A valine on one helix stood out at this site on a RelE/ParE family toxin, because three side chains of the starting nanobody converged on it. The target belongs to a type II toxin-antitoxin system from Pseudomonadota. All structures and effects on binding described here were computed predictions, never laboratory measurements.

Target sequence: MSRVFKTRYFSRWMRKTALTDPALCAAVEEMRCGLVDADLGGGVVKKRVALPGRGKSGGARTLVATRLGNRWFFVFGFEKSARANISAVELEALQALASQLLARTPAQLNKAVEDGFLQEICHERQDPHQTSRQESDP

Starting nanobody: QVQLQESGGGLVQPGGSLRLSCAASGSIFSGDLFGWYRQAPGKQRELVAAITRKGTTTYADSVKGRFTISRDNAKNTVYLQMNSLKPEDTAVYYCTANDFLYDKEYWGQGTQVTVSS

Backbone model:
């Protein structure tokens, strides 16, 4: 069960695109199987995400903070038509951000979501009528 | 309110030098990326140089070898040393700061650099 997030910067950029959260979630499942477009080091991978109605090369490029485990943060994105690639200084800044994000505890992540700095997505299908059945009571 | 303040612009002869300064508040100075952009009259704004917290730099091809960006963490200040200035370097120079997590982008008000006889 992976936890998947978007930063505020990514979410603002994403609203200007045809990307959808389901497309990001599908991209995470591909990355879990080793399908990344580049490992840029420092906890940052590059992943192309297809846009609806676009050809193979018409997708968006995303940068994702992850150690290829159970946490995934979409931190940056661009379309090929707008720029060819990320600059070295942008990558280093995003690697520093990735280190910070990947070091956060679950409570710190929950707080960031409550404060609106992260948006959690890709919630697995859960029973809408769910109750707290797993109790910590002795 | 002014959160980035440029200084050091002015008139200089071709071949001369200027040093631009950009003072930032501590919270902004702790951000991810600082840069200098310039805009000549009738031209689009262009990146001149950028620097990260760790000191990694990048430069536009037109200024490589002539300009140096640096930072002084004790003074919360970023500098642009401009050497071997040419008339085509004439522009308003803007200091910028970016924070990718909180989606913040800051710009100074600009400082004029004029390279002319």
């Amino acid at each position: 069960m992976s936890r998947v997030f978007k930063t505020r910067y990514f979410s603002r950029w994403m609203r200007k695109t045809a990307l959808t959260d389901p497309a990001l979630c599908a991209a995470v499942e591909e990355m879990r199987c080793g399908l990344v477009d580049a490992d840029l080091g420092g906890g940052v991978v590059k992943k192309r995400v297809a846009l609806p109605g676009r050809g193979k090369s018409g997708g968006a490029r995303t940068l994702v903070a992850t150690r290829l485990g159970n946490r995934w943060f979409f931190v940056f994105g661009f379309e090929k038509s707008a720029r060819a690639n990320i600059s070295a200084v942008e990558l280093e800044a995003l690697q520093a951000l990735a280190s910070q994000l990947l070091a956060r505890t679950p409570a710190q992540l929950n707080k960031a979501v409550e404060d609106g700095f992260l948006q959690e997505i890709c919630h697995e299908r859960q029973d809408p009528h769910q109750t707290s059945r797993q109790e910590s009571d002795p | 309110q002014v959160q980035l303040q440029e200084s050091g612009g002015g008139l200089v002869q071709p071949g001369g030098s200027l040093r631009l300064s950009c003072a930032a508040s501590g919270s902004i100075f702790s951000g991810d990326l600082f840069g200098w952009y310039r805009q000549a009259p009738g031209k689009q704004r262009e990146l001149v140089a950028a620097i990260t917290r760790k000191g990694t730099t990048t430069y536009a091809d037109s200024v490589k070898g002539r300009f140096t960006i640096s930072r002084d963490n004790a003074k919360n200040t970023v500098y642009l040393q401009m050497n071997s200035l040419k008339p085509e370097d004439t522009a308003v120079y803007y200091c910028t700061a970016n924070d990718f997590l909180y989606d913040k982008e800051y710009w100074g008000q600009g400082t004029q650099v004029t390279v002319s006889s």

Numbering runs sequentially along each chain, without an antibody scheme. At the start, binder Leu33, Thr52 and Thr58 surrounded that valine, Val89, while binder Thr52, Lys54 and Thr56 met target Glu92. In the binder's CDR3 loop, Phe100, Leu101 and Tyr102 covered a largely hydrophobic surface, and Asp103 formed a salt bridge with target Arg12.

## Mutant 1

L33G, L101V and Y102N left the binder with far weaker predicted binding and no reliable pose. All three shortened side chains that had rested on the target, at Val89, Leu97 and Phe117 respectively, so lost hydrophobic packing was a plausible cause.

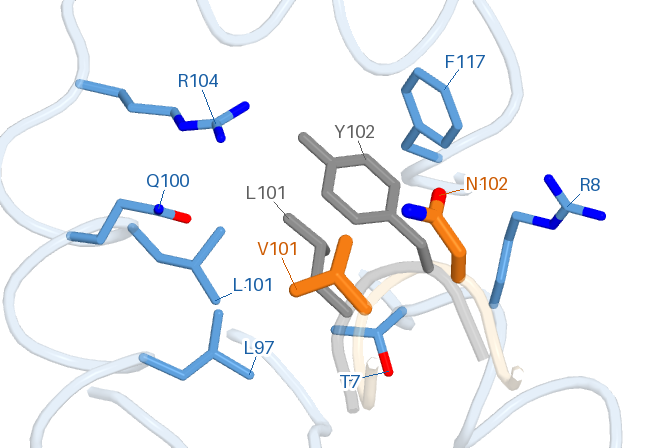
L101V and Y102N are overlaid on the earlier pose, old side chains gray and new ones orange, with target residues including Leu97 and Phe117 in blue. These views use one predicted model apiece and draw its polar contacts as dashes; the text follows the consensus of the predictions, so the two can differ.

## Mutant 2

With A50L, T52K and D103E, modelled binding got worse. Binder Thr52, in CDR2, had hydrogen-bonded to target Glu92, and Asp103 had paired with target Arg12. Longer side chains may have spoiled that geometry despite suitable charges, but the pose was too uncertain to tell.

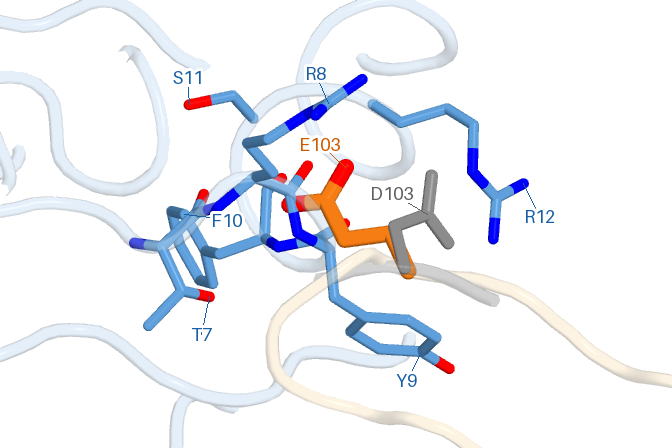
D103E is overlaid on the earlier pose near target Arg8, Tyr9 and Arg12.

## Mutant 3

The computed verdict on F100W, L101V and D103Y was detrimental. The mutant found no dependable placement. Tyrosine removed the charge facing target Arg12, and tryptophan may have fitted poorly among target Tyr9, Ala93 and Leu94.

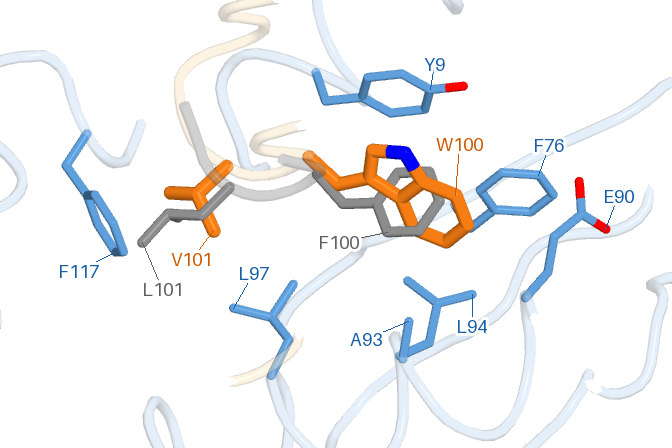
F100W and L101V are shown with target Tyr9, Leu94 and Leu97.

## Mutant 4

When D32L, L101F and Y102R went into the binder, predicted affinity rose sharply, and this became the running best. The binder's old Leu101 had touched target Thr7 and Leu97. Phenylalanine gave up Thr7, kept Leu97 and reached the target's Leu101, Arg104, Phe117 and Leu118.

A broad ring filling this mostly nonpolar patch was the likeliest explanation, although the change was not tested alone. Binder Arg102 lay against target Phe117 as tyrosine had, and position 32 made no consistent contact before or after.

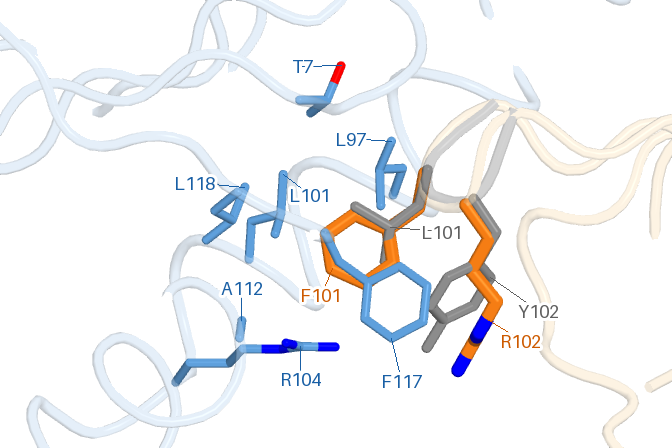
L101F and Y102R are shown with target Leu97, Leu101, Arg104, Phe117 and Leu118.

## Mutant 5

The binder with L33P, A50P and F100Y was a weaker predicted hit than the running best. Tyr100 kept phenylalanine's partners. Binder position 33 traded target Val89 and Glu90 for Ala93, and Pro50 gained the contact with Val89 that binder Thr58 lost. The prolines may have distorted the supporting backbone.

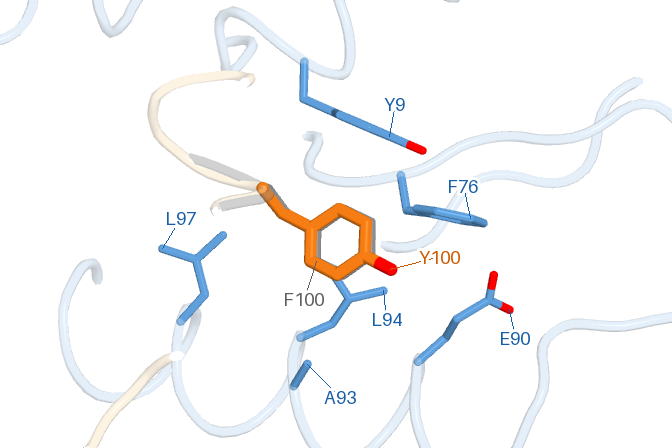
F100Y is shown among target Tyr9, Phe76, Ala93 and Leu94.

## Mutant 6

Predicted affinity went up with F29S, T56R and T58E, and all three were carried forward. In CDR2, Arg56 replaced a hydrogen bond to target Glu92 with a salt bridge and added packing against target Val89. Binder Glu58 stayed on Val89 and gained a hydrogen bond to target Ser87. Better polar pairing probably helped, since binder position 29 only grazed target Gln100 in either form.

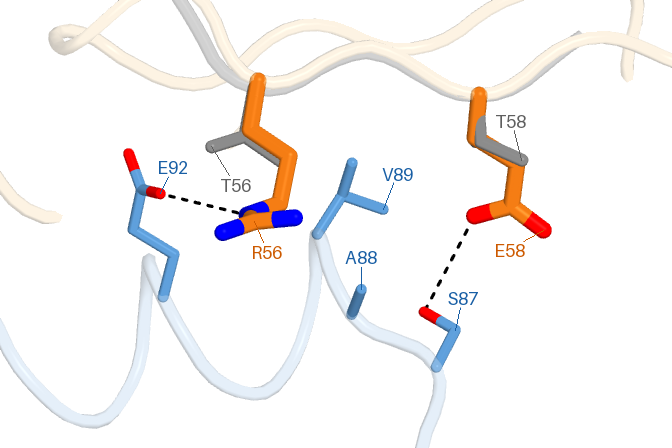
T56R and T58E are shown beside target Ser87, Ala88, Val89 and Glu92.

## Mutant 7

S30E, K54R and F100L were expected to leave the binder holding less tightly. Leu100 retained target Leu94 but lost Phe76 and Ala93, suggesting that it underfilled the ring's space. The hydrogen bonds from binder positions 30 and 58 to target Gln100 and Ser87 also disappeared, while position 54 moved from target Glu92 to Ala96.

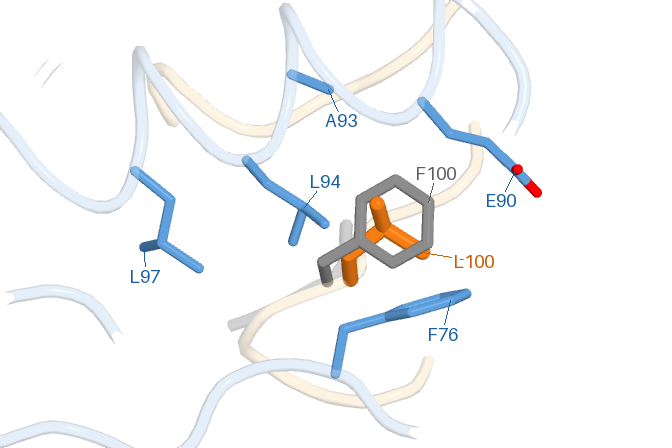
F100L is shown with target Phe76, Ala93 and Leu94.

## Mutant 8

When it came to G31T, L33W and T57D, modelled binding got better, giving a new running best. In CDR1, Thr31 settled against target Ala96, Leu97 and Gln100, where glycine had offered almost nothing. Binder Trp33 kept target Val89 and exchanged Glu90 for Ala93. Fuller coverage of the helix plausibly contributed, as did a new hydrogen bond from binder Glu58 to the Val89 backbone. Binder Asp57 remained peripheral.

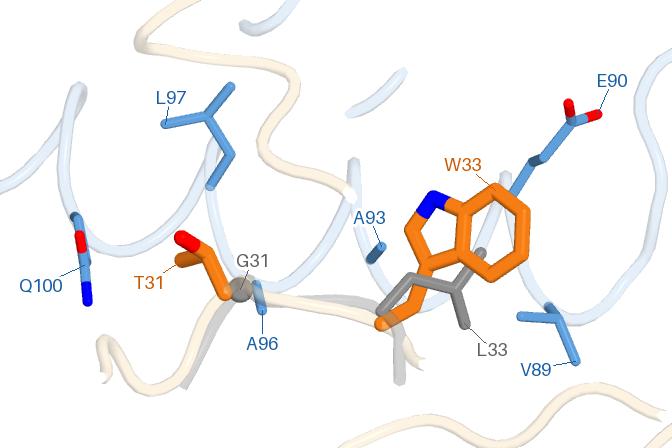
L33W and G31T are shown along target Val89, Ala93, Ala96, Leu97 and Gln100.

## Mutant 9

The prediction for S30E, F101V and R102Y was strongly detrimental. Of the patch that binder Phe101 had covered, valine reached only target Leu97, and position 30 lost its hydrogen bond to target Gln100. Binder Tyr102 still met target Phe117, making the missing ring at 101 the leading suspect.

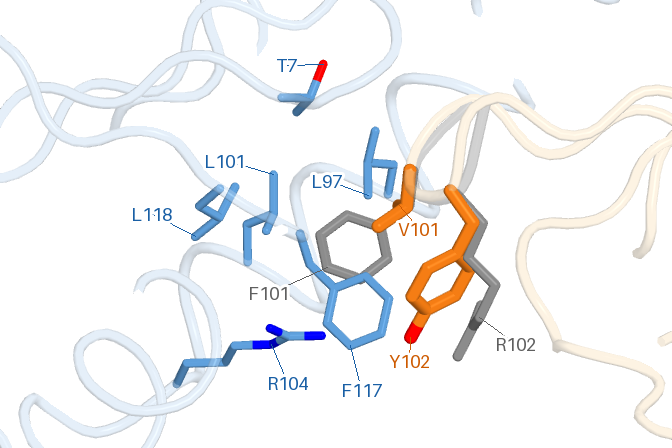
F101V and R102Y are shown with target Leu97, Phe117 and Leu118.

## Mutant 10

Once F100I, F101Y and D103I were introduced, predicted affinity fell steeply. No trustworthy pose emerged. Together the changes removed a ring, brought a hydroxyl to a nonpolar patch and eliminated the charge facing target Arg12, any of which could have mattered.

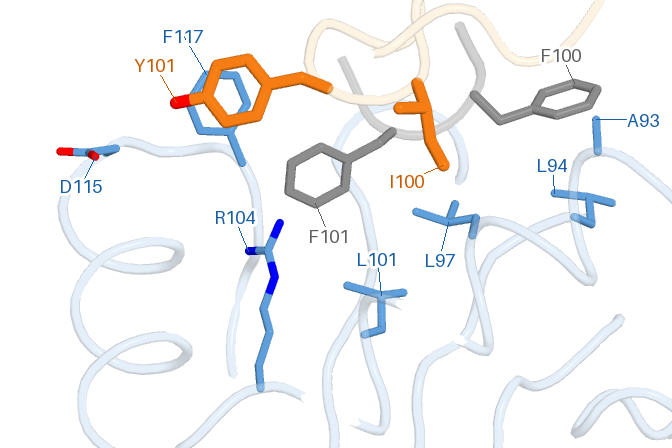
F100I and F101Y are overlaid on the earlier pose near target Leu94, Leu97 and Phe117.

## Mutant 11

Carrying I51S, G55N and E58P, the binder was a far weaker computed hit than the running best. Its placement was unresolved. Binder positions 51 and 55 had scarcely reached the target, whereas Glu58 had hydrogen-bonded to target Ser87 and the backbone of Ala88 and Val89. Proline's side chain could not supply those bonds.

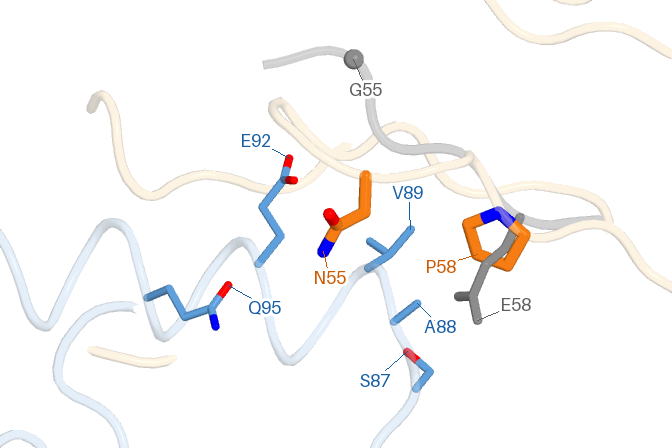
E58P and G55N are overlaid on the earlier pose near target Ser87, Val89 and Glu92.

## Mutant 12

Predicted affinity for the K54R, E58K and F100L mutant went down a long way. Binder Lys58 still touched target Val89 but lost glutamate's hydrogen bonds, presumably because an amine cannot accept them from backbone NH groups. Binder Leu100 only brushed the target. Contacts gained, including binder Arg54 on target Glu92, evidently did not compensate.

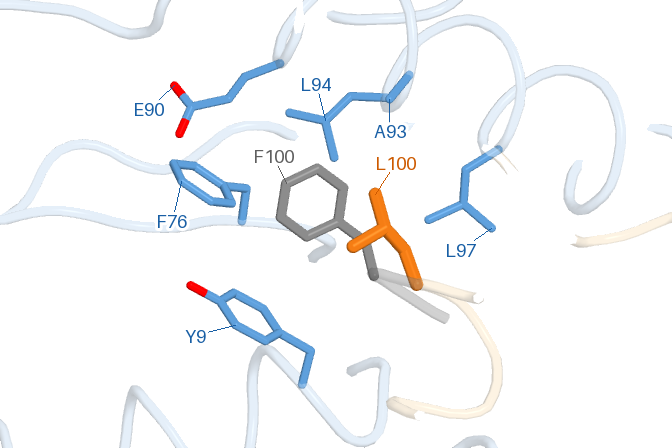
F100L is shown among target Tyr9, Phe76, Leu94 and Leu97.

## Mutant 13

S30G, T31Q and R102Y were predicted to leave binding about as tight, and the running best stayed. Binder positions 30 and 31 let go of target Gln100, but Gln31 held target Ala96 and Leu97, and Tyr102 held target Phe117. The Gln100 hydrogen bond therefore seemed dispensable in this combination.

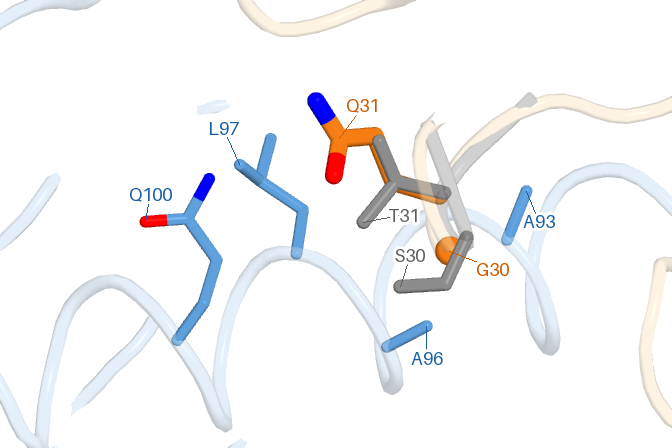
T31Q and S30G are shown beside target Ala96, Leu97 and Gln100.

## Mutant 14

With K54R, D57I and F100G, modelled binding got much worse. No clear pose remained. Binder positions 54 and 57 had been marginal, so the probable cause was removing the ring that had touched target Tyr9, Phe76, Glu90, Ala93 and Leu94.

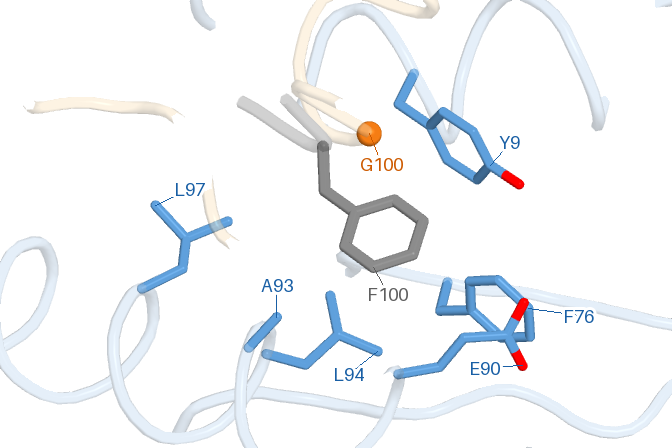
F100G is overlaid on the earlier pose near target Tyr9, Phe76 and Leu94.

## Mutant 15

W33T, T52W and E58L were computed to be highly detrimental. All three positions had bordered target Val89. The pose was uncertain, but tryptophan at 52 may have crowded target Glu92, and leucine could not reproduce the hydrogen bonds of binder Glu58.

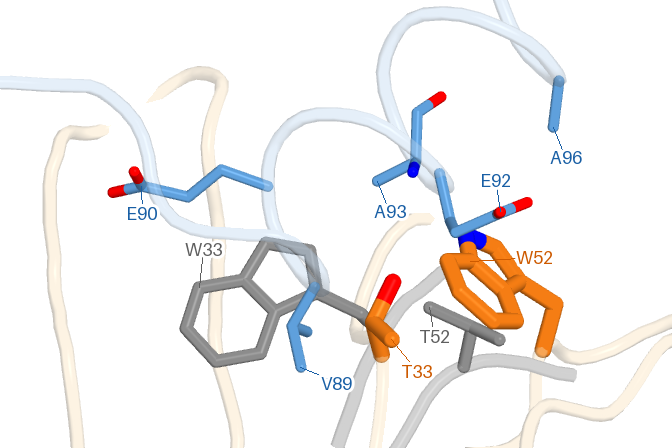
T52W and W33T are shown with target Val89, Glu92 and Ala93.

## Mutant 16

Putting S30Y, D57E and F100Y into the binder made expected affinity fall heavily. Binder Tyr30 gained a hydrogen bond to target Arg104, but Phe101 lost its packing there. Binder Tyr100 lost target Glu90, and binder Glu58 lost target Ser87. The added hydroxyl at 100 may have been awkward to bury, though these mixed shifts did not explain so large a drop.

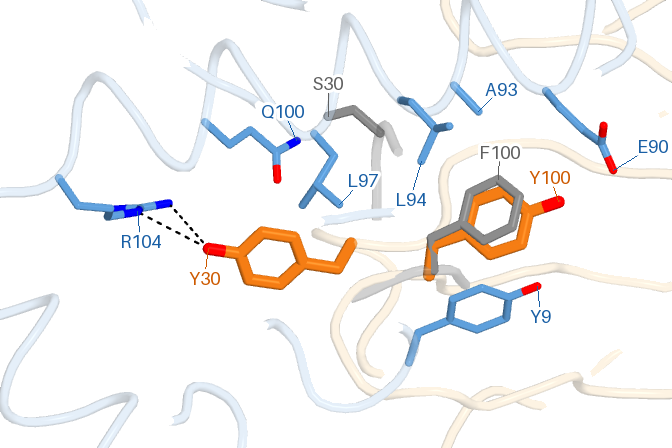
F100Y and S30Y are shown with target Tyr9, Leu94, Gln100 and Arg104.

## Mutant 17

The binder with D57S, E58P and F101D was a much weaker predicted hit than the running best. It could not be placed reliably. Losing the hydrogen bonds of binder Glu58 and presenting a charge to the patch around target Leu97 and Phe117 were both plausible causes.

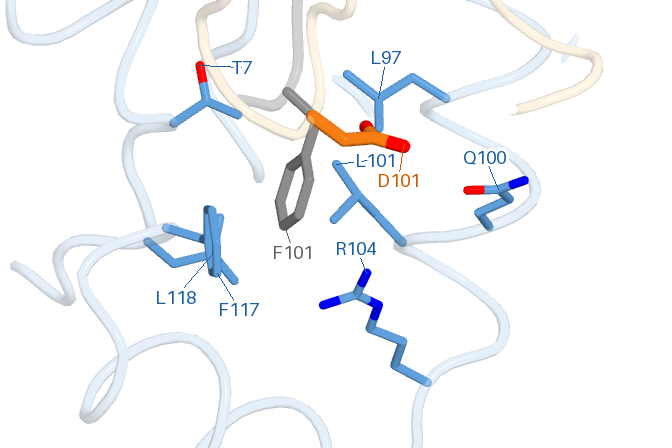
F101D is overlaid on the earlier pose near target Leu97, Arg104 and Phe117.

## The resulting design

Mutant 8 was the best overall, with far better predicted binding than the start. It carried F29S, G31T, D32L, L33W, T56R, T57D, T58E, L101F and Y102R, and its interface was modelled with confidence.

Final sequence: QVQLQESGGGLVQPGGSLRLSCAASGSISSTLWFGWYRQAPGKQRELVAAITRKGRDEYADSVKGRFTISRDNAKNTVYLQMNSLKPEDTAVYYCTANDFFRDKEYWGQGTQVTVSS

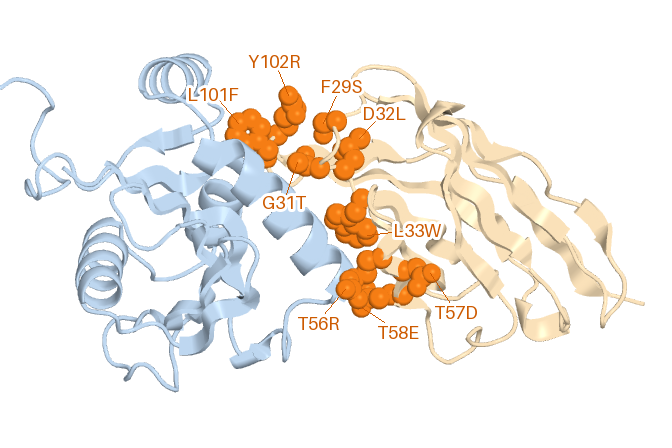
The final complex is shown with the target pale blue, the binder pale orange and side chains that differ from the start as orange spheres.

Because changes always came in groups, preferences at single positions remained inferences. In CDR3, the predictions favored phenylalanine at binder position 100, against target Tyr9, Phe76 and Leu94, and again at 101, across target Leu97, Leu101, Phe117 and Leu118. They also favored keeping Asp103 opposite target Arg12.

In CDR2, they favored a compact Thr52 and a positive Arg56 at target Glu92, with Glu58 accepting hydrogen bonds where the target helix begins. In CDR1, Thr31 and Trp33 covered that helix, although positions 30 and 31, like 102 in CDR3, tolerated some variation. The predictions argued against shrinking either phenylalanine or making it more polar, enlarging position 52, introducing prolines at the interface, and replacing binder Glu58 or Asp103.